# Fitting a minibinder to a plasmid stabilization protein

An arginine on one of the target's helices offered a binder several things at once: a positive tip for pairing with acids, a long stem to lie against, and a hydrogen-bonding partner. It belonged to a plasmid stabilization system protein from Planctomycetota, the target of this 91-residue minibinder.

Target sequence: MPRLRYSAASKEDLTEIARFIAKDKPDAARKWVAKLRQRCRLAAKHPDIGDDRSDLGERIRSTYVGSYIIFFRENDDTLEIVRILRGDLEYPFL

Starting binder: EEEEVEVEVDEKNSIVVEFNEPEKAEIEVKDGKLRVRAKGKVEIKVRKDGVVLFAEDEDGELVALVLIFDPKLAKEVAEGKGPITVKRRKR

The two are predicted to dock like this:
């Protein structure tokens, strides 16, 4: 099973998502961060989930949690979380 | 190696939002101090409205995220004289 690792950019992504929600709704922020973390762990166990996004880079795949999209890739024995973005944004690149 | 970060917090005016896994990270609030211990790094991030502690295990997995919404604390930390103590320990 690949080890799960967050890229520096995805750590910032997750932090800002959590801060944005928690300013008004700390309990919701806890639940959303937990859901995102759980989905990342699922991708580490089953890297073949989600959609192929080779258009964005070699071995890039994506999966969703609500309106958030998680971009990830598998490198050897590591499942790297590349970005965590809001899926309703019009910014398609990483 | 373990890292521990200790932050002096005003329990009455600070908002702390915790996300932890107890077996991999320890978070304690006692006597006006917040302590986060993790088996890897505890990164400190400063924002205008507060401080963020991002805790990792020895493999780099996120095991705790602590958000402190306290602009006065954030200013003190950004000025380099804040009430934050960082310790590294071997087991």
């Amino acid at each position: 099973m690949p080890r799960l690792r967050y890229s520096a950019a995805s750590k910032e992504d997750l932090t800002e998502i959590a801060r944005f929600i928690a300013k008004d709704k700390p309990d919701a922020a806890r639940k959303w961060v937990a859901k995102l973390r759980q989905r990342c762990r699922l991708a580490a166990k089953h890297p073949d989930i989600g959609d192929d996004r080779s258009d964005l880079g070699e071995r890039i795949r994506s999966t969703y949690v609500g309106s958030y999209i998680i971009f990830f890739r598998e490198n050897d024995d590591t499942l790297e979380i590349v970005r965590i973005l809001r899926g309703d944004l019009e910014y398609p690149f990483l | 190696e373990e890292e521990e970060v200790e932050v002096e917090v005003d329990e009455k005016n600070s908002i702390v939002v915790e996300f932890n896994e107890p077996e991999k990270a320890e978070i304690e609030v006692k006597d006006g101090k917040l302590r986060v211990r993790a088996k890897g790094k505890v990164e400190i991030k400063v924002r205008k409205d507060g401080v963020v502690l991002f805790a990792e295990d020895e493999d780099g997995e996120l095991v705790a995220l602590v958000l402190i919404f306290d602009p006065k604390l954030a200013k003190e930390v950004a000025e380099g004289k804040g009430p934050i103590t960082v310790k590294r320990r071997k087991r």

All structures and binding outcomes here were computed, and none was measured in the lab.

That arginine was Arg37. In the starting model, the binder's Glu21 formed a salt bridge with it, while Leu62 rested against it and hydrogen-bonded to it through the backbone. Nearby, the binder's strands covered the target's helices, pairing charges with Lys11, Glu12 and Glu16. A script chose the mutations, building each candidate on the running best. Mutated positions always belong to the binder.

## Glu21Tyr, Glu61Asn and Val63Leu

Together, Glu21Tyr, Glu61Asn and Val63Leu were predicted to be harmless, and the starting design remained the running best. Tyr21 still lay against the target's Arg37 but gave up the glutamate's salt bridges to Arg37 and Arg41. Asn61 also lost a bridge to Arg41 and only grazed Leu4, while Leu63 made no lasting contact. The contacts do not explain why these losses cost so little.

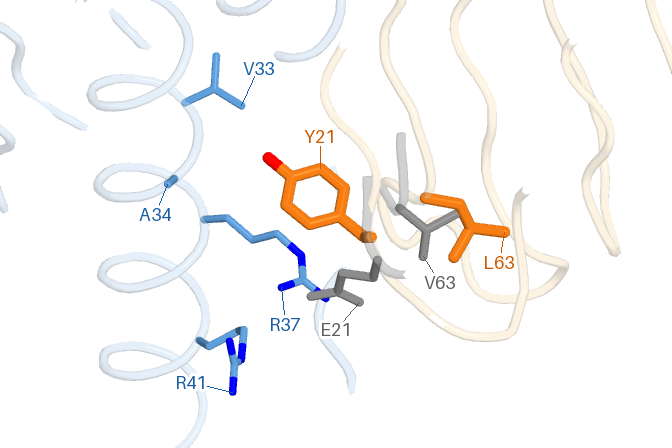
Glu21Tyr and Val63Leu near the target's Val33, Ala34, Arg37 and Arg41, with old side chains gray, new ones orange and target residues blue. Each close-up shows one of several predicted models, with close polar atoms joined by dashes; the discussion ignores those that don't recur across predictions.

## Leu62Asn, Leu65His and Phe69Asn

With Leu62Asn, Leu65His and Phe69Asn, the modelled interaction got much weaker, and the binder could not be placed reliably. Leu62, in a loop, had leaned on the target's Tyr6 and Arg37. On a strand, Leu65 had brushed Thr15 and Ala18, and Phe69 had covered Ala22 and Lys23. Turning all three polar plausibly removed too much greasy surface.

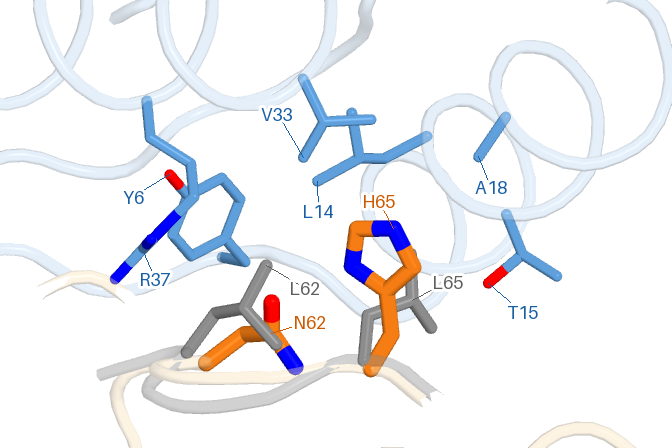
Leu62Asn and Leu65His overlaid on the earlier pose, near the target's Tyr6, Thr15, Ala18 and Arg37.

## Lys45His and Leu67Arg

The calculation strongly disfavored Lys45His with Leu67Arg, finding no convincing arrangement. Lys45 had paired with the target's Glu12, a job that a shorter, mostly neutral histidine does poorly. Leu67 had sat against Ala18 and Arg19, where an arginine would bring like charges together. Either mutation could have been responsible.

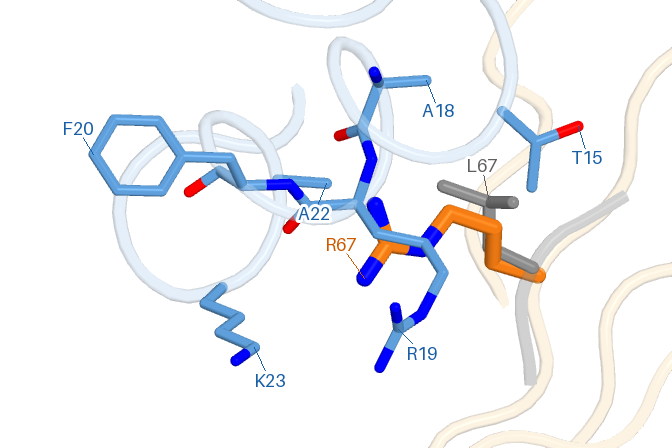
Leu67Arg superimposed on the earlier pose, beside the target's Thr15, Ala18, Arg19 and Ala22.

## Leu62Tyr and Leu65Met

Leu62Tyr and Leu65Met were predicted to destabilize the complex severely. The binder shifted, so Tyr62 touched and hydrogen-bonded to the target's Lys11 instead of Arg37, and Met65 settled against Thr15. The binder's Val17 left Pro26 and Arg30, and its Phe54 left Lys11. Perhaps the bulkier ring did not fit the leucine's space.

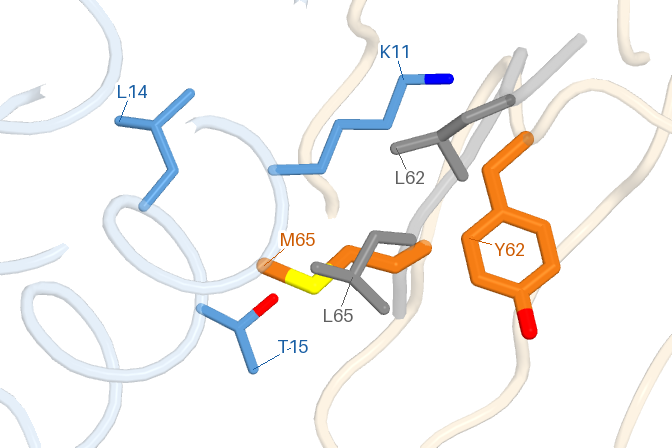
Leu62Tyr and Leu65Met near the target's Lys11, Leu14 and Thr15, with the old binder overlaid on the new pose.

## Glu18Asp, Arg47Asn and Leu67Val

The candidate carrying Glu18Asp, Arg47Asn and Leu67Val was predicted to bind far worse, with no dependable pose. Glu18 had hardly reached the target's Arg30, but Arg47 had bridged Glu12 and Glu16 despite lying near the positive Arg19. Asparagine lacks that charge and reach, and valine may have covered Ala18 and Arg19 less well than Leu67 had.

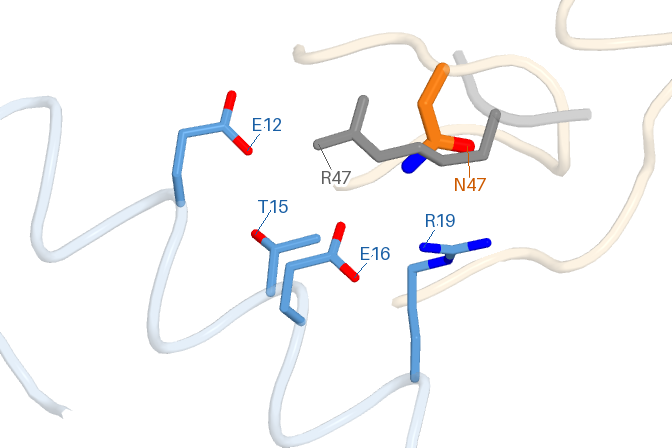
Arg47Asn beside the target's Glu12, Thr15, Glu16 and Arg19.

## Val17Glu, Phe54Ile and Phe69Lys

Val17Glu, Phe54Ile and Phe69Lys made the modelled interaction much weaker and left the binder's position uncertain. Val17 had nestled against the target's Ala22, Pro26 and Arg30, Phe54 against Lys11, and Phe69 against Ala22 and Lys23. Two nonpolar contacts became charged and a ring disappeared, so the cause could not be assigned to one position.

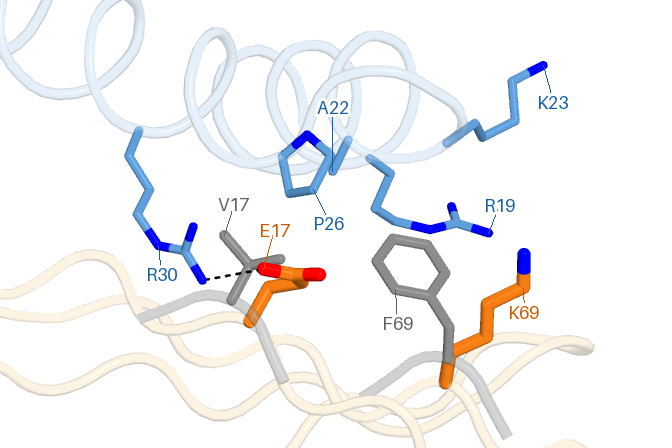
Val17Glu and Phe69Lys near the target's Arg19, Ala22, Lys23, Pro26 and Arg30.

## Glu61Asp

On its own, Glu61Asp was predicted to stabilize the complex, and it became the running best. In this loop, glutamate had paired only with the target's Arg41. Aspartate lay against Arg41 and bridged both it and Arg37, suggesting that the shorter acid held its charge in a better spot.

Farther away, the binder's Ile15 gained contact with Ala22 and Pro26, its Val16 backbone hydrogen-bonded to Arg30, and its Val17 let go of Pro26.

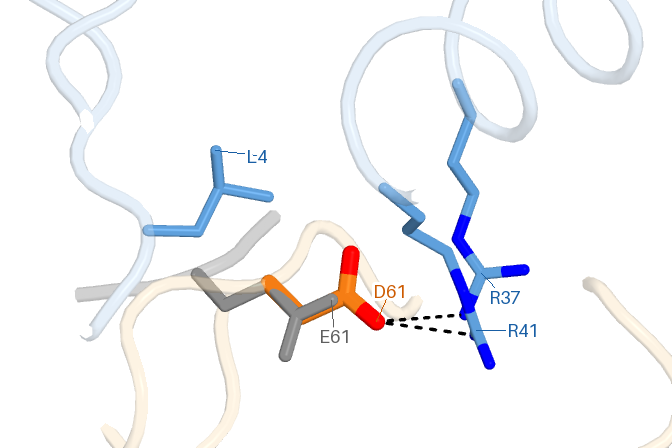
Glu61Asp with the target's Leu4, Arg37 and Arg41.

## Leu67Phe

Leu67Phe alone was predicted to be very harmful, and no trustworthy pose emerged. Leucine had fitted against the target's Ala18 and Arg19. The larger, stiffer ring may have been hard to accommodate with the rest of the binder as it stood.

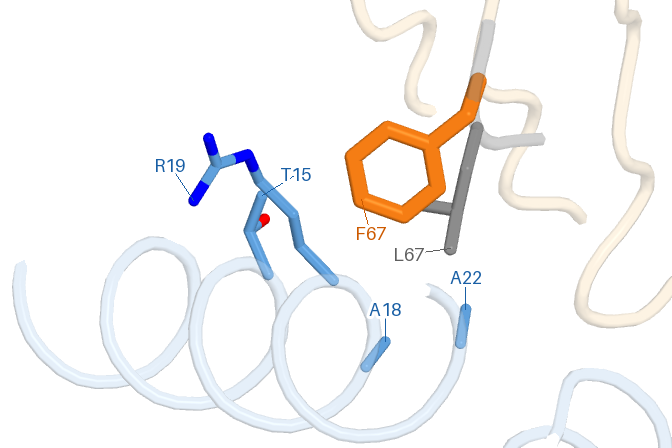
Leu67Phe beside the target's Thr15, Ala18, Arg19 and Ala22.

## Ile15Tyr, Phe19Glu and Phe54Asp

The combination of Ile15Tyr, Phe19Glu and Phe54Asp was heavily disfavored by the calculation. Tyr15 kept the target's Pro26 but lost Ala22. Phe19 had covered Ala34 and Arg37, and Phe54 had covered Tyr6, Lys11 and Leu14, yet neither replacement acid held any contact. The binder's Glu18 took over from Glu21 in bridging Arg37, which apparently could not make up for the missing rings.

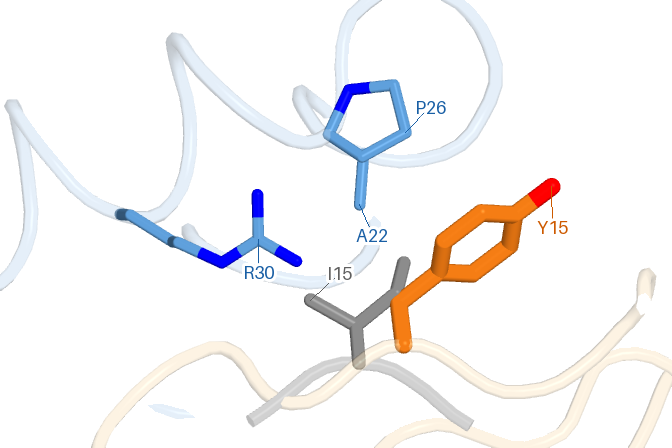
Ile15Tyr near the target's Ala22, Pro26 and Arg30.

## Glu23Ala

Glu23Ala was predicted to bind worse than the running best. Neither side chain at this loop position had steady contact with the target, and the binder's Asp59 even gained a salt bridge to Arg3. The contacts leave this result unexplained.

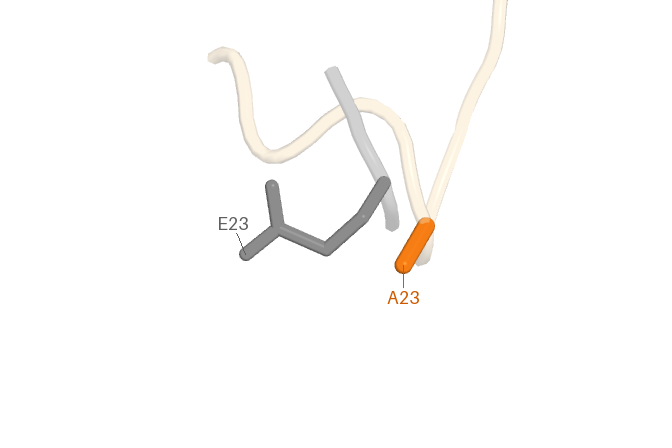
Glu23Ala, with no target residue close enough to be drawn.

## Asn20Ile, Phe54Trp and Leu67Phe

With Asn20Ile, Phe54Trp and Leu67Phe, the modelled interaction got stronger, and all three were carried forward. Position 20 stayed clear of the target. Trp54 offered a broader ring to the same Tyr6, Lys11 and Leu14, while Phe67 kept Arg19 and traded Ala18 for Thr15. The binder's Ile15 contacts and Val16 hydrogen bond disappeared.

Since Leu67Phe had fared badly alone, its effect seemed to depend on its companions, though neither was tested separately.

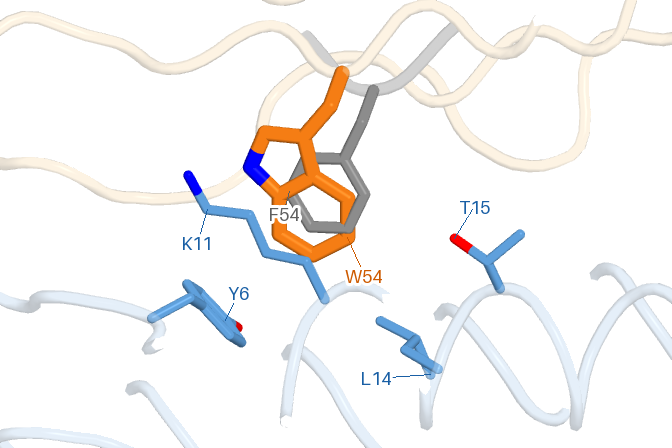
Phe54Trp against the target's Tyr6, Lys11, Leu14 and Thr15.

## Arg47Asn, Asp59Ala and Leu62Arg

Arg47Asn, Asp59Ala and Leu62Arg were predicted to destabilize the complex greatly, leaving no credible placement. Arg47 had paired with the target's Glu16, and Asp59 had shared a backbone hydrogen bond with Leu4. Leu62 had rested on Arg37, which would probably repel another arginine.

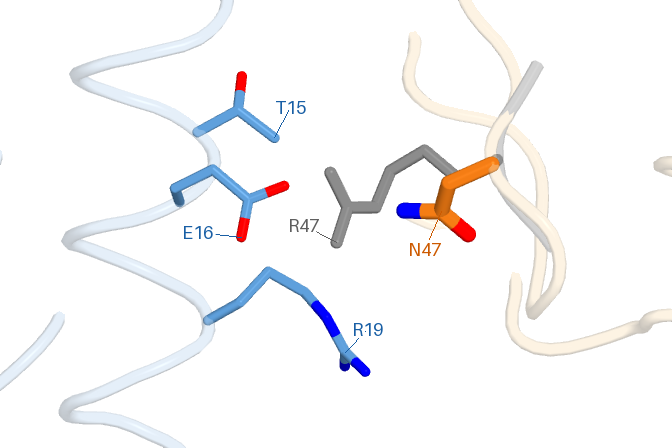
Arg47Asn overlaid on the earlier pose, near the target's Thr15, Glu16 and Arg19.

## Val17Asp, Asp59Trp and Leu65Ile

Predicted binding was far worse with Val17Asp, Asp59Trp and Leu65Ile. Asp17 lost valine's faint contact with the target's Arg30. Trp59 merely skimmed Arg3, without the backbone bond to Leu4, while Ile65 moved from grazing Thr15 and Val33 to resting on Leu14.

The binder's Trp54 swapped Tyr6 and Leu14 for Glu12, and its Phe19 swapped Arg37 for Arg30. Unseating both rings probably outweighed Arg47's regained bridge to Glu12.

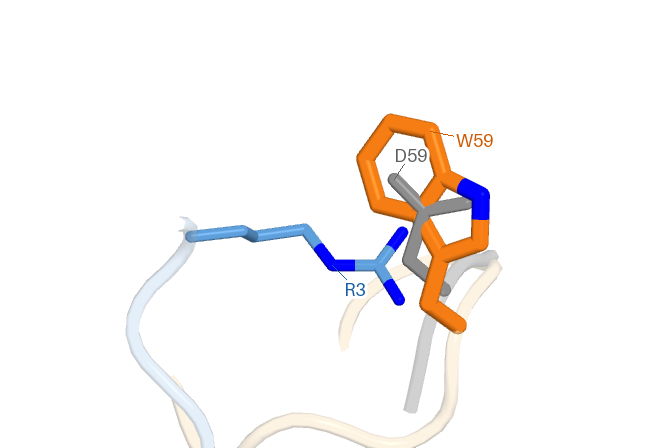
Asp59Trp near the target's Arg3, with the old binder superimposed on the new pose.

## Phe69Lys and Pro83Val

The calculation favored Phe69Lys with Pro83Val, making this candidate the running best. Phe69 had lain against the target's Arg19, which Lys69 scarcely reached. Loop position 83 had no steady contact before or after, and the binder's Phe67 lost Thr15. These contacts do not account for the gain, but the ring at position 69 was evidently dispensable here.

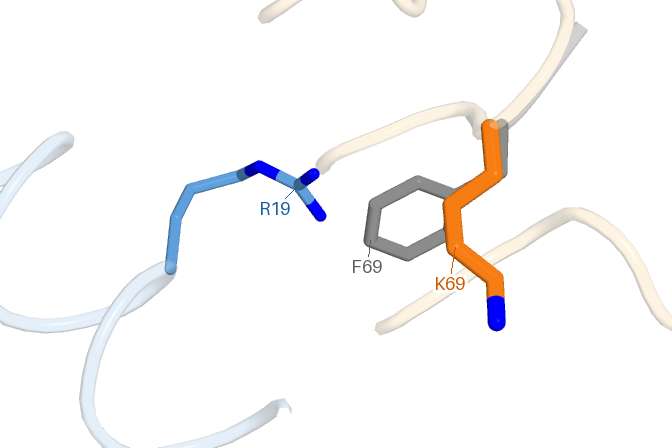
Phe69Lys beside the target's Arg19.

## Glu18Phe, Asp49Arg and Gly60Leu

Glu18Phe, Asp49Arg and Gly60Leu were predicted to be highly harmful, with no well-defined complex. Glu18 had touched the target's Ala18, Asp49 had no lasting partner by this stage, and Gly60 had brushed Leu4 and Tyr6. All three side chains grew, and replacing the flexible glycine may have strained the loop carrying Asp61 and Leu62.

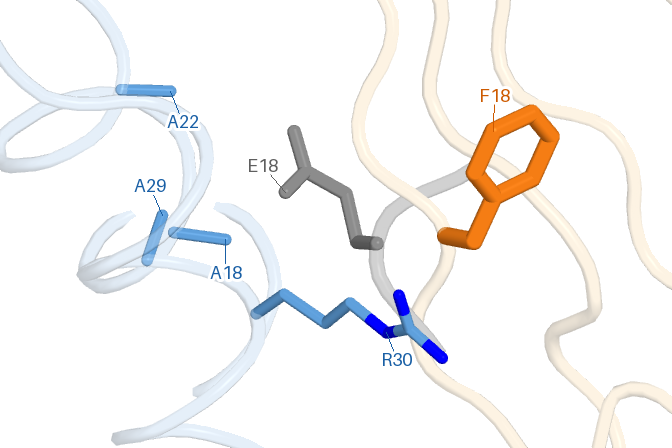
Glu18Phe near the target's Ala18, Ala22, Ala29 and Arg30.

## Phe67Tyr

Phe67Tyr made the modelled interaction weaker. The ring still rested on the target's Arg19, but the binder's Glu21 lost its bridge to Arg37, although a like-charge approach between its Lys24 and the target's Arg41 also vanished. The added hydroxyl may have nudged the binder without finding a partner of its own.

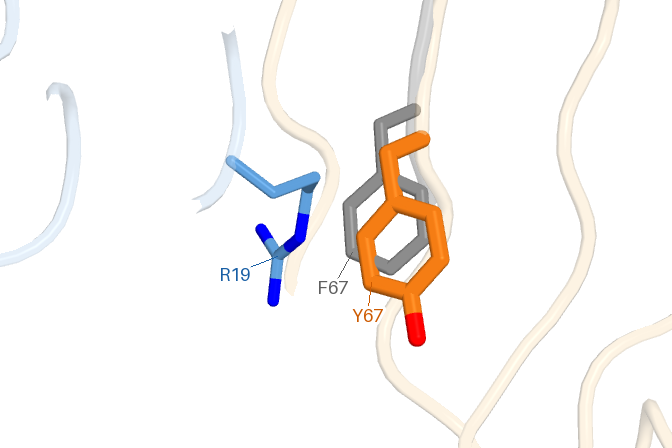
Phe67Tyr next to the target's Arg19.

## Phe19Val and Leu62Pro

The pair Phe19Val and Leu62Pro was predicted to bind much worse, and the pose became unreliable. Phe19 had spanned the target's Val33, Ala34 and Arg37, too wide a patch for valine to cover easily. Leu62 had touched Tyr6 and Arg37, and proline could have bent the backbone that hydrogen-bonded to that arginine.

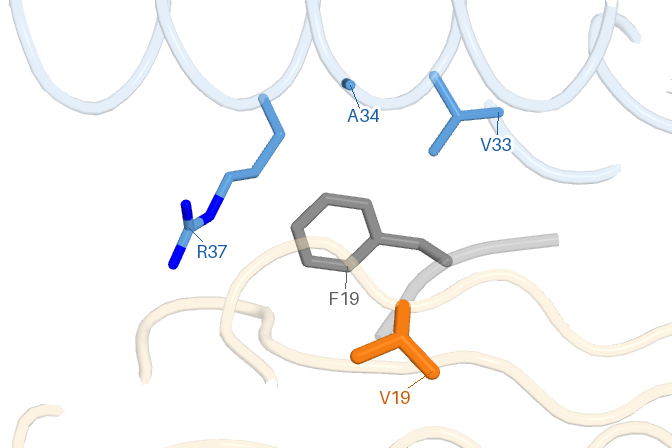
Phe19Val laid onto the earlier pose, beside the target's Val33, Ala34 and Arg37.

## The resulting binder

The best design overall carried Asn20Ile, Phe54Trp, Glu61Asp, Leu67Phe, Phe69Lys and Pro83Val. It was predicted to bind far better than the start, with a confidently modelled interface.

Final binder: EEEEVEVEVDEKNSIVVEFIEPEKAEIEVKDGKLRVRAKGKVEIKVRKDGVVLWAEDEDGDLVALVFIKDPKLAKEVAEGKGVITVKRRKR

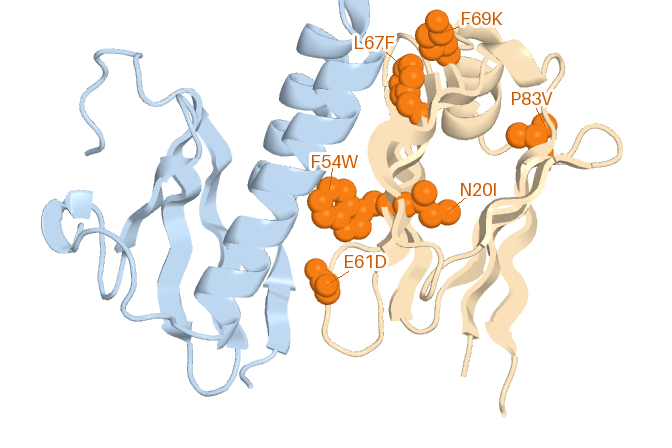
The whole final complex, with the target pale blue, the binder pale orange and side chains that differ from the start as orange spheres.

## What this target wants from a binder

The predictions favored a mix of nonpolar and acidic side chains around the target's Arg37. The binder's Phe19 covered it along with Val33 and Ala34, Leu62 lay against it and Tyr6, and Glu21 paired with its charge. The clearest single gain was the short acid at position 61, bridging Arg37 and Arg41.

Across the site, the calculation favored a large aromatic at binder position 54, over the target's Tyr6, Lys11 and Leu14. Position 67 suited a nonpolar side chain against Arg19, with phenylalanine tolerated only after other mutations and preferred to tyrosine. Complementary charges completed the modelled interface: the binder's Glu43 and Glu56 met Lys11, Lys45 met Glu12, and Arg47 met Glu16.

The predictions argued against acids or small side chains at positions 19 and 54, removing the positive charges at 45 and 47, and replacing Leu62, Gly60 or Asp59, whose backbone bonded to the target's Leu4. Those warnings came from combined mutations, so each is tentative. Even Glu23, away from the target, was better kept than trimmed to alanine in the calculation.